# Reading a minibinder's interface with ribosomal protein mL45

A tryptophan on a loop near the end of the chain is the most distinctive residue of this site on the target, large ribosomal subunit protein mL45. The site also takes in an N-terminal loop, a helix and several strands.

Target sequence, possibly one domain of the protein: MRTIDRNFDPQHFLNGAEAAFRMIVGAFAAGDRTVLRPLLSDDTYRSFESAITGRETAEETQRSEIRSIEGLTIEDAALSGTMAAITLRIVSDQVAETLGRDGRPVAGADAVAELTDIWTFERDLAQPDPAWRLSAARSG

Starting minibinder, 80 residues: SRVVVESDGLDGDADEVRSGEAPDLEDALEQIAAENPRLRPLDVTTFRGRADGEPAEILLVLARDPDGRNWLFLFELVPQ

This is the structural model for those sequences.
């Protein structure tokens, strides 16, 4: 038997997670439902879509830019029936701003922040569809 | 290895993902080898997670087949 490396190297495992994080953050800021739909579970999509609709109803726009991703680690894993779930802790520096109808920042907008995101991706192992979807997201 | 999340069109072919139960790592590796004798295990780790809503230890095994595809195995560790 090959010696098992007990210090699991997440870099080989997490490169796609970084890409997914960047895609979802960008698509959410842009209100791009077409990009979001396949990346999110049904319940998570409804939450994100509802937030986008609320922003549109308020005639607000959002700008977001990920300046850097400072940390990306696997925090947890779970199985539920045929559903596999992986939970990631993602630390990033982001520039985010909400603009009102007149193009001015709304009260409480934060243009620069270090954010910690705890995201769970799920895949149904009983389905031939190979996709992992974001199924839970919270702040750390 | 790749990647618990869907890439944005980089590689459309699925990596293989499987789940199961095992009492420990040695048993998990034996199960993998029995069903997939050509896989080469690459990395192993464990997490304190959940199975069917209950606290459980989850073992992840990353492996690669001769065609270069990545395989991810998730095992609930079920002590005897």
């Amino acid at each position: 038997m090959r010696t098992i490396d007990r210090n699991f190297d997440p870099q080989h495992f997490l490169n796609g997670a970084e890409a997914a994080f960047r895609m979802i953050v960008g698509a959410f800021a842009a209100g791009d439902r077409t990009v979001l739909r396949p990346l999110l579970s049904d319940d998570t999509y409804r939450s994100f879509e509802s937030a986008i609709t609320g922003r549109e109803t308020a005639e607000e726009t959002q700008r977001s830019e990920i300046r850097s991703i400072e940390g990306l680690t696997i925090e947890d894993a779970a199985l539920s029936g045929t559903m596999a779930a992986i939970t990631l802790r993602i630390v990033s520096d982001q520039v985010a701003e909400t603009l009102g109808r007149d193009g001015r920042p709304v009260a409480g907008a934060d243009a620069v922040a270090e954010l910690t995101d705890i995201w769970t991706f799920e895949r149904d192992l009983a389905q031939p569809d190979p996709a992992w979807r974001l199924s839970a997201a919270r702040s750390g | 290895s790749r990647v618990v999340v869907e890439s944005d069109g980089l590689d459309g072919d699925a990596d293989e993902v499987r789940s199961g139960e095992a009492p420990d790592l040695e048993d998990a590796l034996e199960q993998i080898a029995a069903e997939n004798p050509r896989l080469r295990p690459l990395d192993v780790t464990t997490f304190r997670g959940r199975a069917d809503g209950e606290p459980a230890e989850i073992l992840l095994v990353l492996a690669r087949d001769p065609d270069g595809r990545n395989w991810l195995f998730l095992f609930e560790l079920v002590p005897q």

Each step makes one or two substitutions in the current lead, the best-ranked binder so far. All structures and all gains or losses in binding are computed, and none has been checked by measurement.

## The binder's central strands

Step 1. Leu60→Lys alters the third strand of the starting binder, which has no reliable pose from which to read contacts. Is the effect on affinity positive, negative, or null?

Prediction: Negative, and the start remains the current lead. The variant has no reliable pose either, so contacts cannot explain the drop.

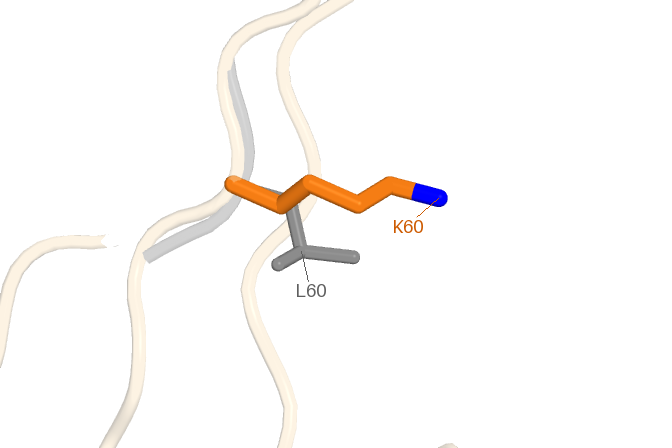
Leu60→Lys, with the old binder laid onto the new pose, the old side chain gray and the new one orange; target residues, blue in close-ups, are too distant to draw. Here and below, any dashes link polar atoms that lie close in one sampled model; the text follows the consensus of the predictions, so the two can differ.

Step 2. Leu62→Glu lies on the same strand, where the leucine has no dependable contacts. Does it compromise recognition of the target?

Prediction: No, modelled recognition improves greatly, and Glu62 is carried forward. It rests against target Pro10 and His12 and hydrogen-bonds to the backbone of Gln11, His12 and Phe13. These three residues begin a helix, whose free amide groups and partial positive charge probably suit a carboxylate.

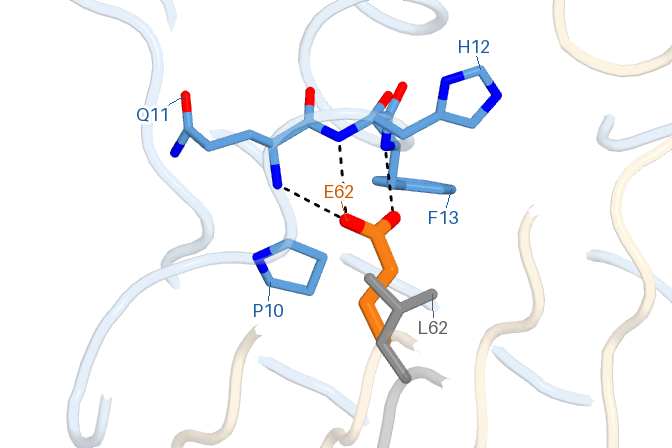
Leu62→Glu with target Pro10, Gln11, His12 and Phe13.

Step 3. Binder Asp43, on the second strand, lies near the like charge of target Asp5, touches Phe8, Asp9 and Pro10, and hydrogen-bonds to the Gln11 backbone. Binder Glu62 caps the target helix. Verdict on Asp43→Leu/Glu62→Ala?

Prediction: Strongly detrimental, and neither is kept. The binder no longer docks convincingly. Loss of the cap is a plausible cause, though the two effects are not separated.

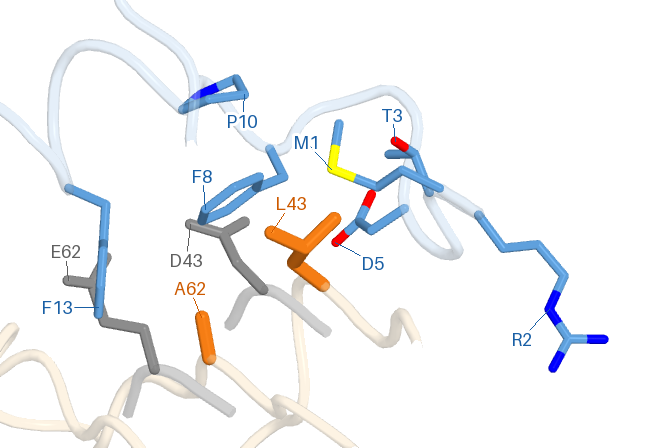
Asp43→Leu/Glu62→Ala with target residues including Asp5, Phe8, Pro10 and Phe13.

## The binder loop beside the target helix

Step 4. Ala14→Tyr enlarges a binder loop residue that touches target Pro130. Is the effect on affinity positive, negative, or null?

Prediction: Negative, so alanine stays. The tyrosine meets target His12 and Phe13 and hydrogen-bonds to the Phe13 backbone. However, binder Asp15 loses its hydrogen bond to target His12, and binder Leu72 leaves target Pro10. The ring seems to displace more than it contributes.

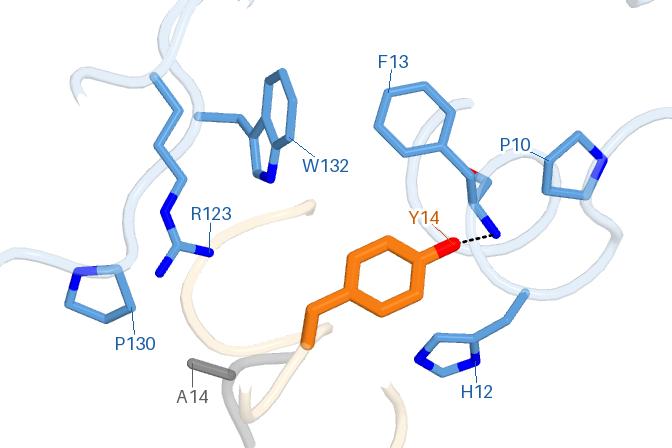
Ala14→Tyr with target residues including His12, Phe13 and Pro130.

Step 5. Binder Asp11, in the same loop, only grazes target Pro130 and Ala131. Does Asp11→Leu compromise recognition?

Prediction: Yes, modelled recognition suffers severely, and aspartate is retained. No trustworthy pose remains. Such faint contacts do not explain this, although aspartate may help shape the loop.

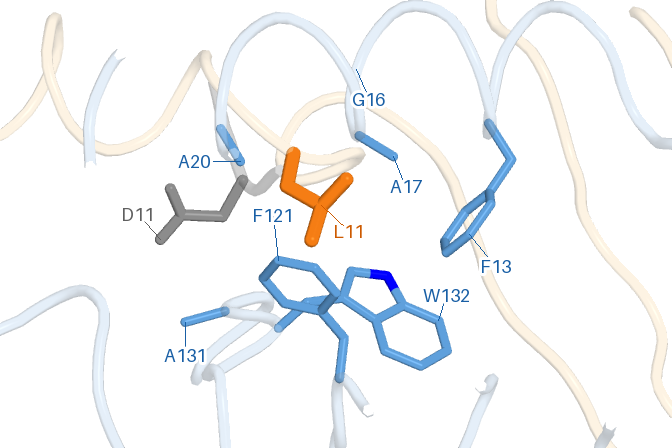
Asp11→Leu, laid onto the earlier design's pose, with target residues including Phe13, Ala131 and Trp132.

## Along the binder's second strand

Step 6. Binder Asp43 sits close to target Asp5, contacts Phe8, Asp9 and Pro10, and bonds to the Gln11 backbone. Verdict on Asp43→Trp?

Prediction: Beneficial, and Trp43 joins the current lead. The indole spreads across target Asp5, Phe8, Pro10 and Gln11. Broad packing and relief of charge repulsion probably outweigh the lost hydrogen bond.

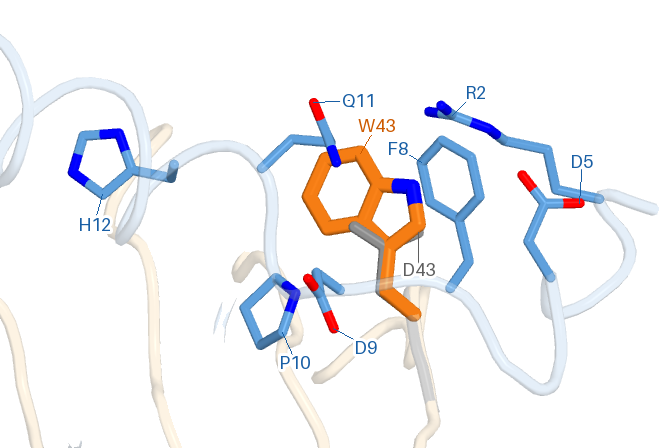
Asp43→Trp with target residues including Asp5, Phe8, Pro10 and Gln11.

Step 7. Phe47→Trp enlarges a binder ring lying against Ile74, Glu75 and Asp76 of a target strand. Is the effect on affinity positive, negative, or null?

Prediction: Strongly negative, and the substitution is dropped. Tryptophan keeps target Ile74 and Glu75 but loses Asp76, while binder Ile58 gains contact with target Leu79. The wider, rigid ring may fit poorly here, but these modest changes hardly explain so large a drop.

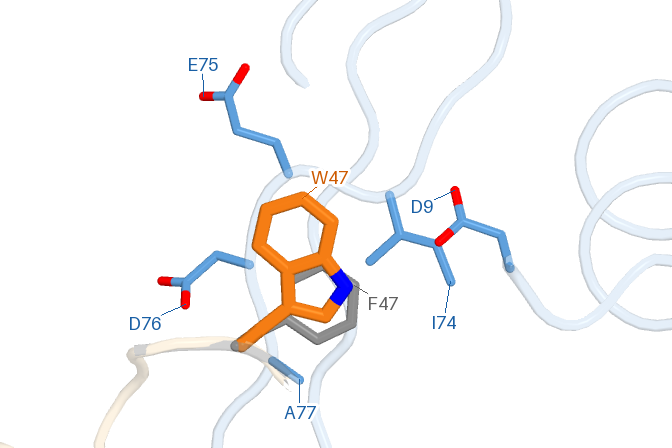
Phe47→Trp with target Asp9, Ile74, Glu75, Asp76 and Ala77.

Step 8. Binder Val44 nestles against target Ile4, and its backbone hydrogen-bonds with those of target Asp5, Asn7 and Phe8. Verdict on Val44→Ser?

Prediction: Strongly detrimental, so valine stays. The variant finds no reliable placement. Serine has the same backbone groups, which suggests that valine's branched, nonpolar side chain matters, both covering target Ile4 and keeping the strand extended for pairing.

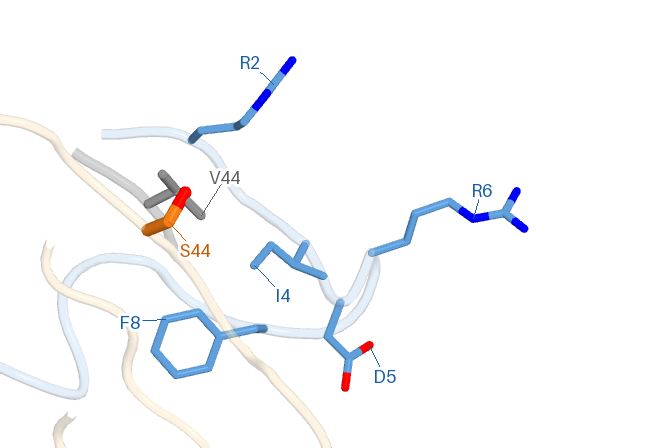
Val44→Ser with target Arg2, Ile4, Asp5, Arg6 and Phe8.

Step 9. Binder Arg48, farther along the strand, just brushes target Asp76. Does Arg48→Pro compromise recognition?

Prediction: No, computed recognition improves, and Pro48 is carried forward. Proline is equally marginal against target Asp76, so contacts offer no explanation. Although it often disrupts strands, its ring may here hold the backbone in a useful shape.

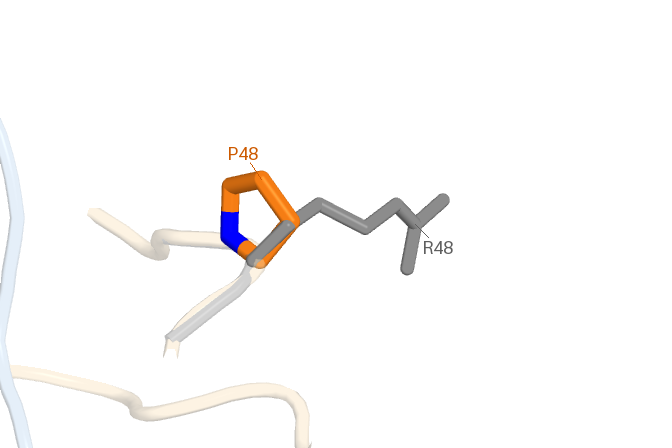
Arg48→Pro, with no target residue near enough to draw.

Step 10. Thr45→Leu replaces a second-strand residue that leans on target Asn7. Is the effect on affinity positive, negative, or null?

Prediction: Strongly negative, so threonine remains. The binder shifts, and leucine only skims target Pro10 and Ile74. Binder Trp43 gains target Asp9, but binder Leu10 and Leu25 lose target Phe13 and Arg6 respectively, and binder Leu42 loses its backbone bond to target Asp5. Compact, strand-favoring threonine probably helps keep the chains aligned.

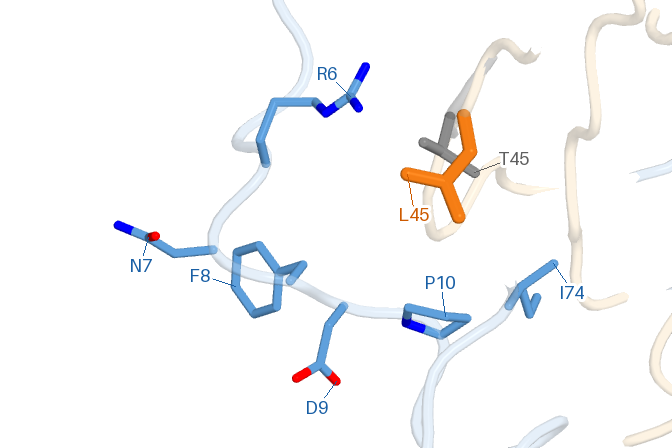
Thr45→Leu with target residues including Asn7, Pro10 and Ile74.

## The target's N-terminal loop and helix

Step 11. Binder Asp13 is a loop residue without lasting target contact, whereas binder Glu62 bonds to the first turn of the target helix. Verdict on Asp13→Glu/Glu62→Ser?

Prediction: Strongly detrimental, and both are discarded. Binder Glu13 reaches target Asn15 and Gly16, but Ser62 holds nothing steadily. Binder Ile58 gains target Leu79, while contacts with target Asp5, Arg6 and Gln11 are lost elsewhere. Serine is probably too short to cap the helix, though the loop substitution may share the blame.

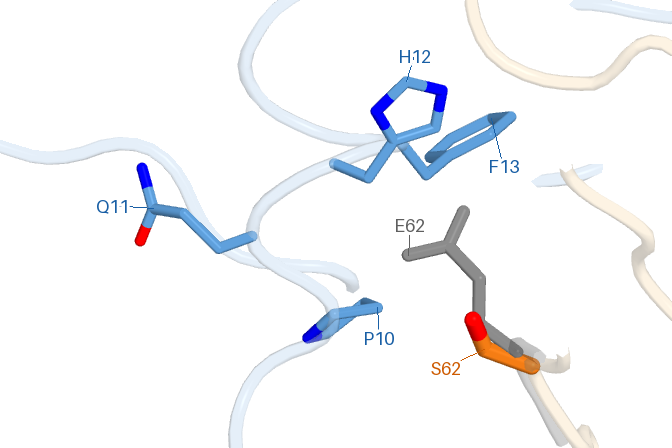
Glu62→Ser with target Pro10, Gln11, His12 and Phe13.

Step 12. Val44→Ser returns, now in a binder carrying Pro48. The valine still touches target Ile4 and pairs with the backbone of Asp5, Asn7 and Phe8. Is the effect on affinity positive, negative, or null?

Prediction: Strongly negative, leaving the current lead unchanged. Docking again becomes uncertain, supporting the inference that this backbone pairing depends on a suitable side chain.

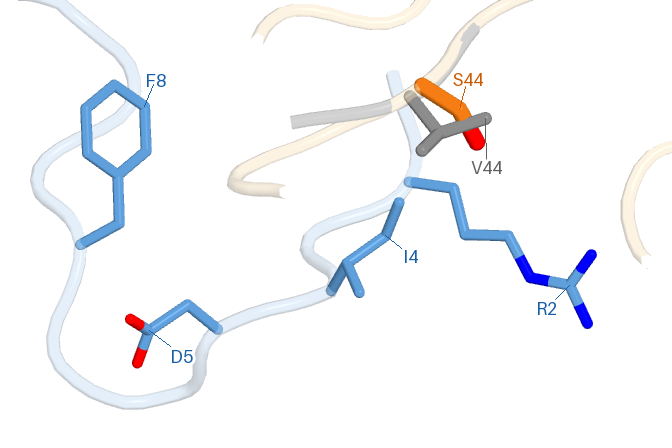
Val44→Ser with target Arg2, Ile4, Asp5 and Phe8.

Step 13. Glu62→Asp shortens the binder side chain that touches target Pro10 and His12 and bonds to the backbone of Gln11 through Phe13. Does it compromise recognition?

Prediction: Yes, expected recognition falls sharply, and glutamate stays. Aspartate touches only target Pro10 and forms no cap. The binder moves, losing packing between its Pro41 and target Ile4, along with backbone bonds to target Asp5 and Phe8. Negative charge apparently needs sufficient reach to be useful here.

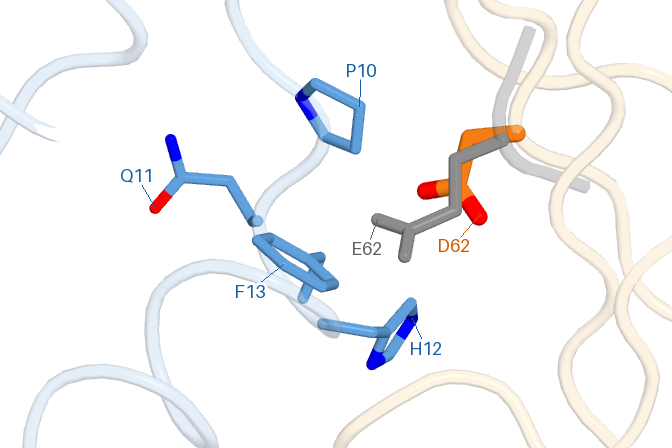
Glu62→Asp with target Pro10, Gln11, His12 and Phe13.

Step 14. Binder Gly9, in a loop, makes glancing contact with Gly16, Ala19, Ala20 and Met23 of the target helix. Verdict on Gly9→Ala?

Prediction: Neutral, and the current lead keeps glycine. Alanine has no persistent target contact, suggesting that those light touches contribute little.

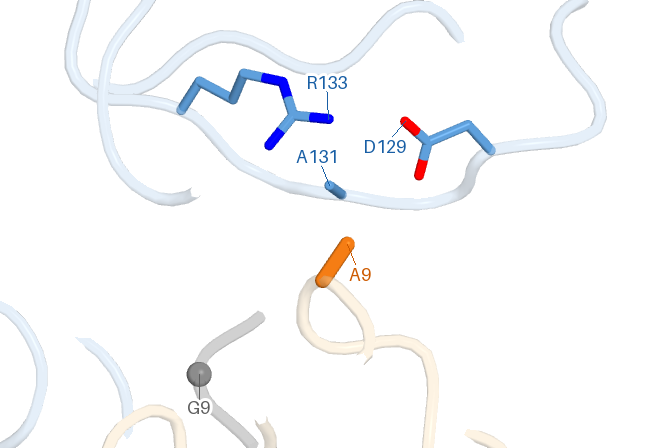
Gly9→Ala, with the old binder laid onto the new pose, beside target Asp129, Ala131 and Arg133.

Step 15. Glu62→Lys reverses the binder charge facing the backbone of target Gln11, His12 and Phe13. Is the effect on affinity positive, negative, or null?

Prediction: Strongly negative, and lysine is rejected. No dependable pose emerges. Its ammonium group cannot accept hydrogen bonds from the amides and is probably unwelcome at the helix's positive end.

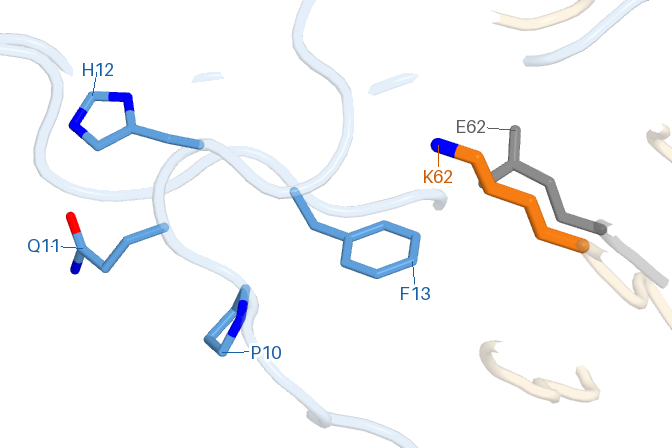
Glu62→Lys with target Pro10, Gln11, His12 and Phe13.

Step 16. Binder Gly9 skims the side of the target helix, and binder Glu62 caps its start. Does Gly9→Ala/Glu62→Leu compromise recognition?

Prediction: Yes, modelled recognition is badly compromised, and neither is kept. In a shifted pose, Ala9 grazes target His12 and Phe13, while Leu62 meets target Phe8 and Phe13. Binder Leu42 gains contacts along the target's N-terminal loop, but binder Leu10 loses target Gly16, Ala17 and Phe121. Since Gly9→Ala alone is neutral, the missing cap is the likelier cause.

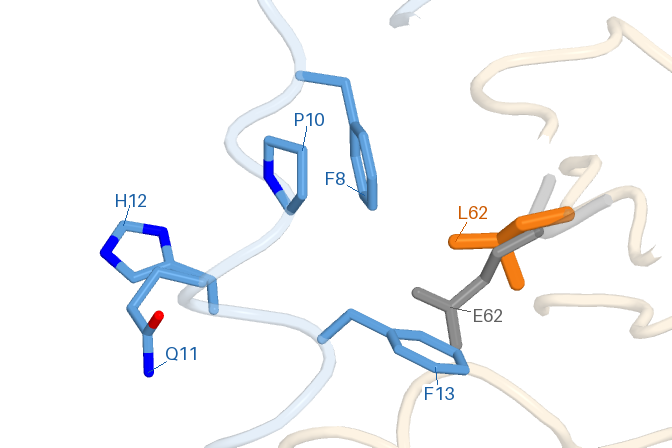
Glu62→Leu with target Phe8, Pro10, Gln11, His12 and Phe13.

## The edge of the target's sheet

Step 17. Binder Arg2, in a loop, has no stable target contact. Binder Arg50, on the second strand, pairs backbone to backbone with target Ala77 and Leu79. Verdict on Arg2→Pro/Arg50→Ser?

Prediction: Neutral, and the pair is not adopted. Ser50 preserves the backbone bonds, although binder Leu25 loses target Arg6. The pairing here appears not to need arginine's side chain.

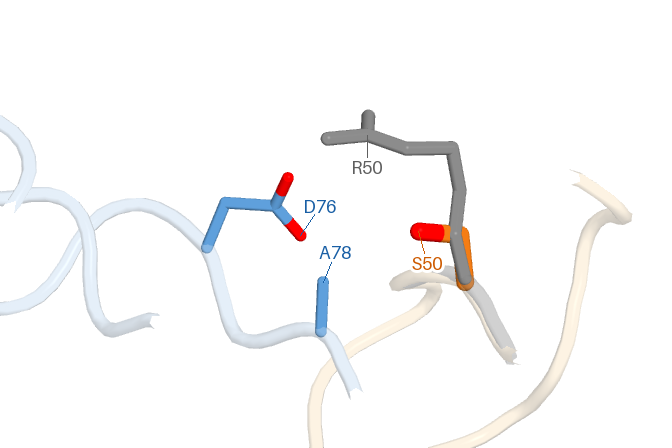
Arg50→Ser with target Asp76 and Ala78.

Step 18. Binder Phe47 rests on target Ile74, Glu75 and Asp76, while binder Arg64, on the third strand, has no consistent target partner. Is the effect of Phe47→Arg/Arg64→Val on affinity positive, negative, or null?

Prediction: Positive, and both enter the current lead. Arg47 forms a salt bridge with target Asp9, lies against target Ile74 and hydrogen-bonds to its backbone. Val64 has no steady target contact. Binder Pro48 gains a backbone bond with target Ala77, while some packing against target Arg6, Ala77 and Trp132 is lost. The flexible arginine's polar contacts plausibly explain the gain, but neither substitution is tested alone.

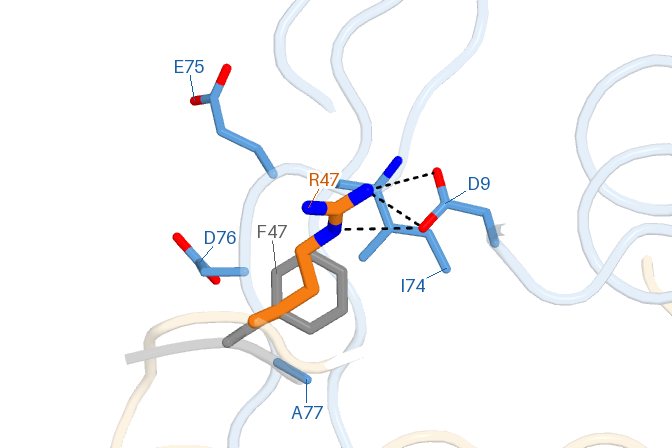
Phe47→Arg with target Asp9, Ile74, Glu75, Asp76 and Ala77.

Step 19. Binder Ser19, on the first strand, touches target Leu79. Does Ser19→Met compromise recognition?

Prediction: No, computed recognition is essentially unaffected, and serine stays. Methionine reaches target Leu79, Thr82, Ala84 and Leu125. Binder Ile58 gains target Leu79 as binder Leu60 loses target Ile74, so gains and losses may cancel.

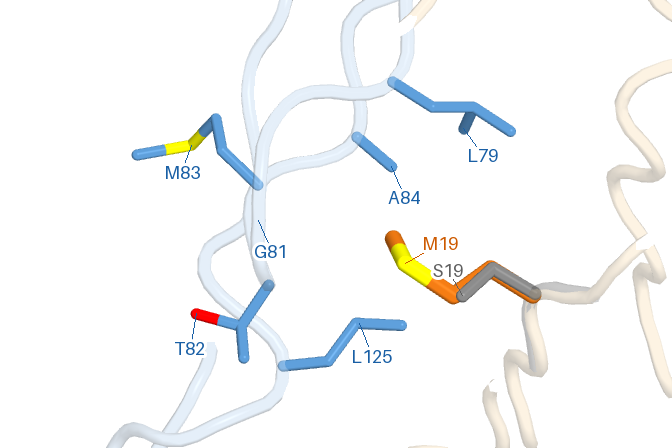
Ser19→Met with target residues including Leu79, Thr82, Ala84 and Leu125.

## The whole interface

The best design is the one from step 18, carrying Asp43→Trp/Phe47→Arg/Arg48→Pro/Leu62→Glu/Arg64→Val. It ranks far above the start, and its interface is predicted with confidence.

Its sequence: SRVVVESDGLDGDADEVRSGEAPDLEDALEQIAAENPRLRPLWVTTRPGRADGEPAEILLVEAVDPDGRNWLFLFELVPQ

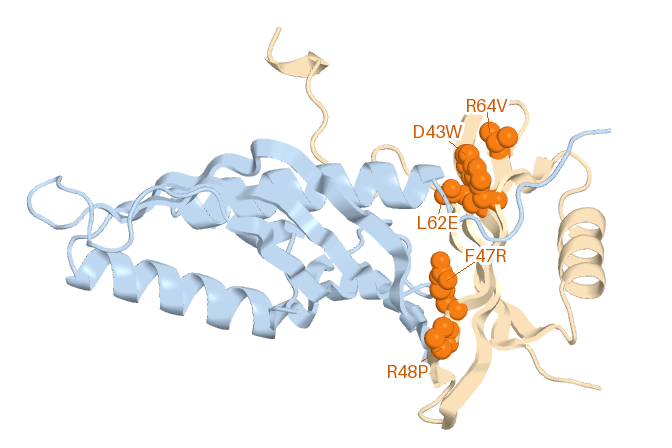
The whole final complex, with the target pale blue, the binder pale orange and side chains that differ from the start as orange spheres.

Above all, the predictions favor glutamate at binder position 62, with the charge and length to cap the target helix at Gln11 through Phe13. Aspartate, lysine and leucine fare far worse, as do pairs containing alanine or serine there.

They also favor a second strand that pairs with the target's N-terminal loop through binder positions 42 and 44, and with target Ala77 and Leu79 through the stretch from 48 to 52. The preferred side chains are a broad aromatic at 43, compact branched valine and threonine at 44 and 45, and proline at 48. Arginine at 47, reaching target Asp9, is favored together with valine at 64. Binder Leu10, Val17, Leu60 and Leu72 add nonpolar packing in the model, though only position 60 is varied.

The predictions argue against serine at binder position 44, leucine at 11 or 45, tryptophan at 47, tyrosine at 14 and, in the poorly docked start, lysine at 60. They favor added bulk only where it leaves the helix cap, the backbone pairing and the neighboring contacts in place.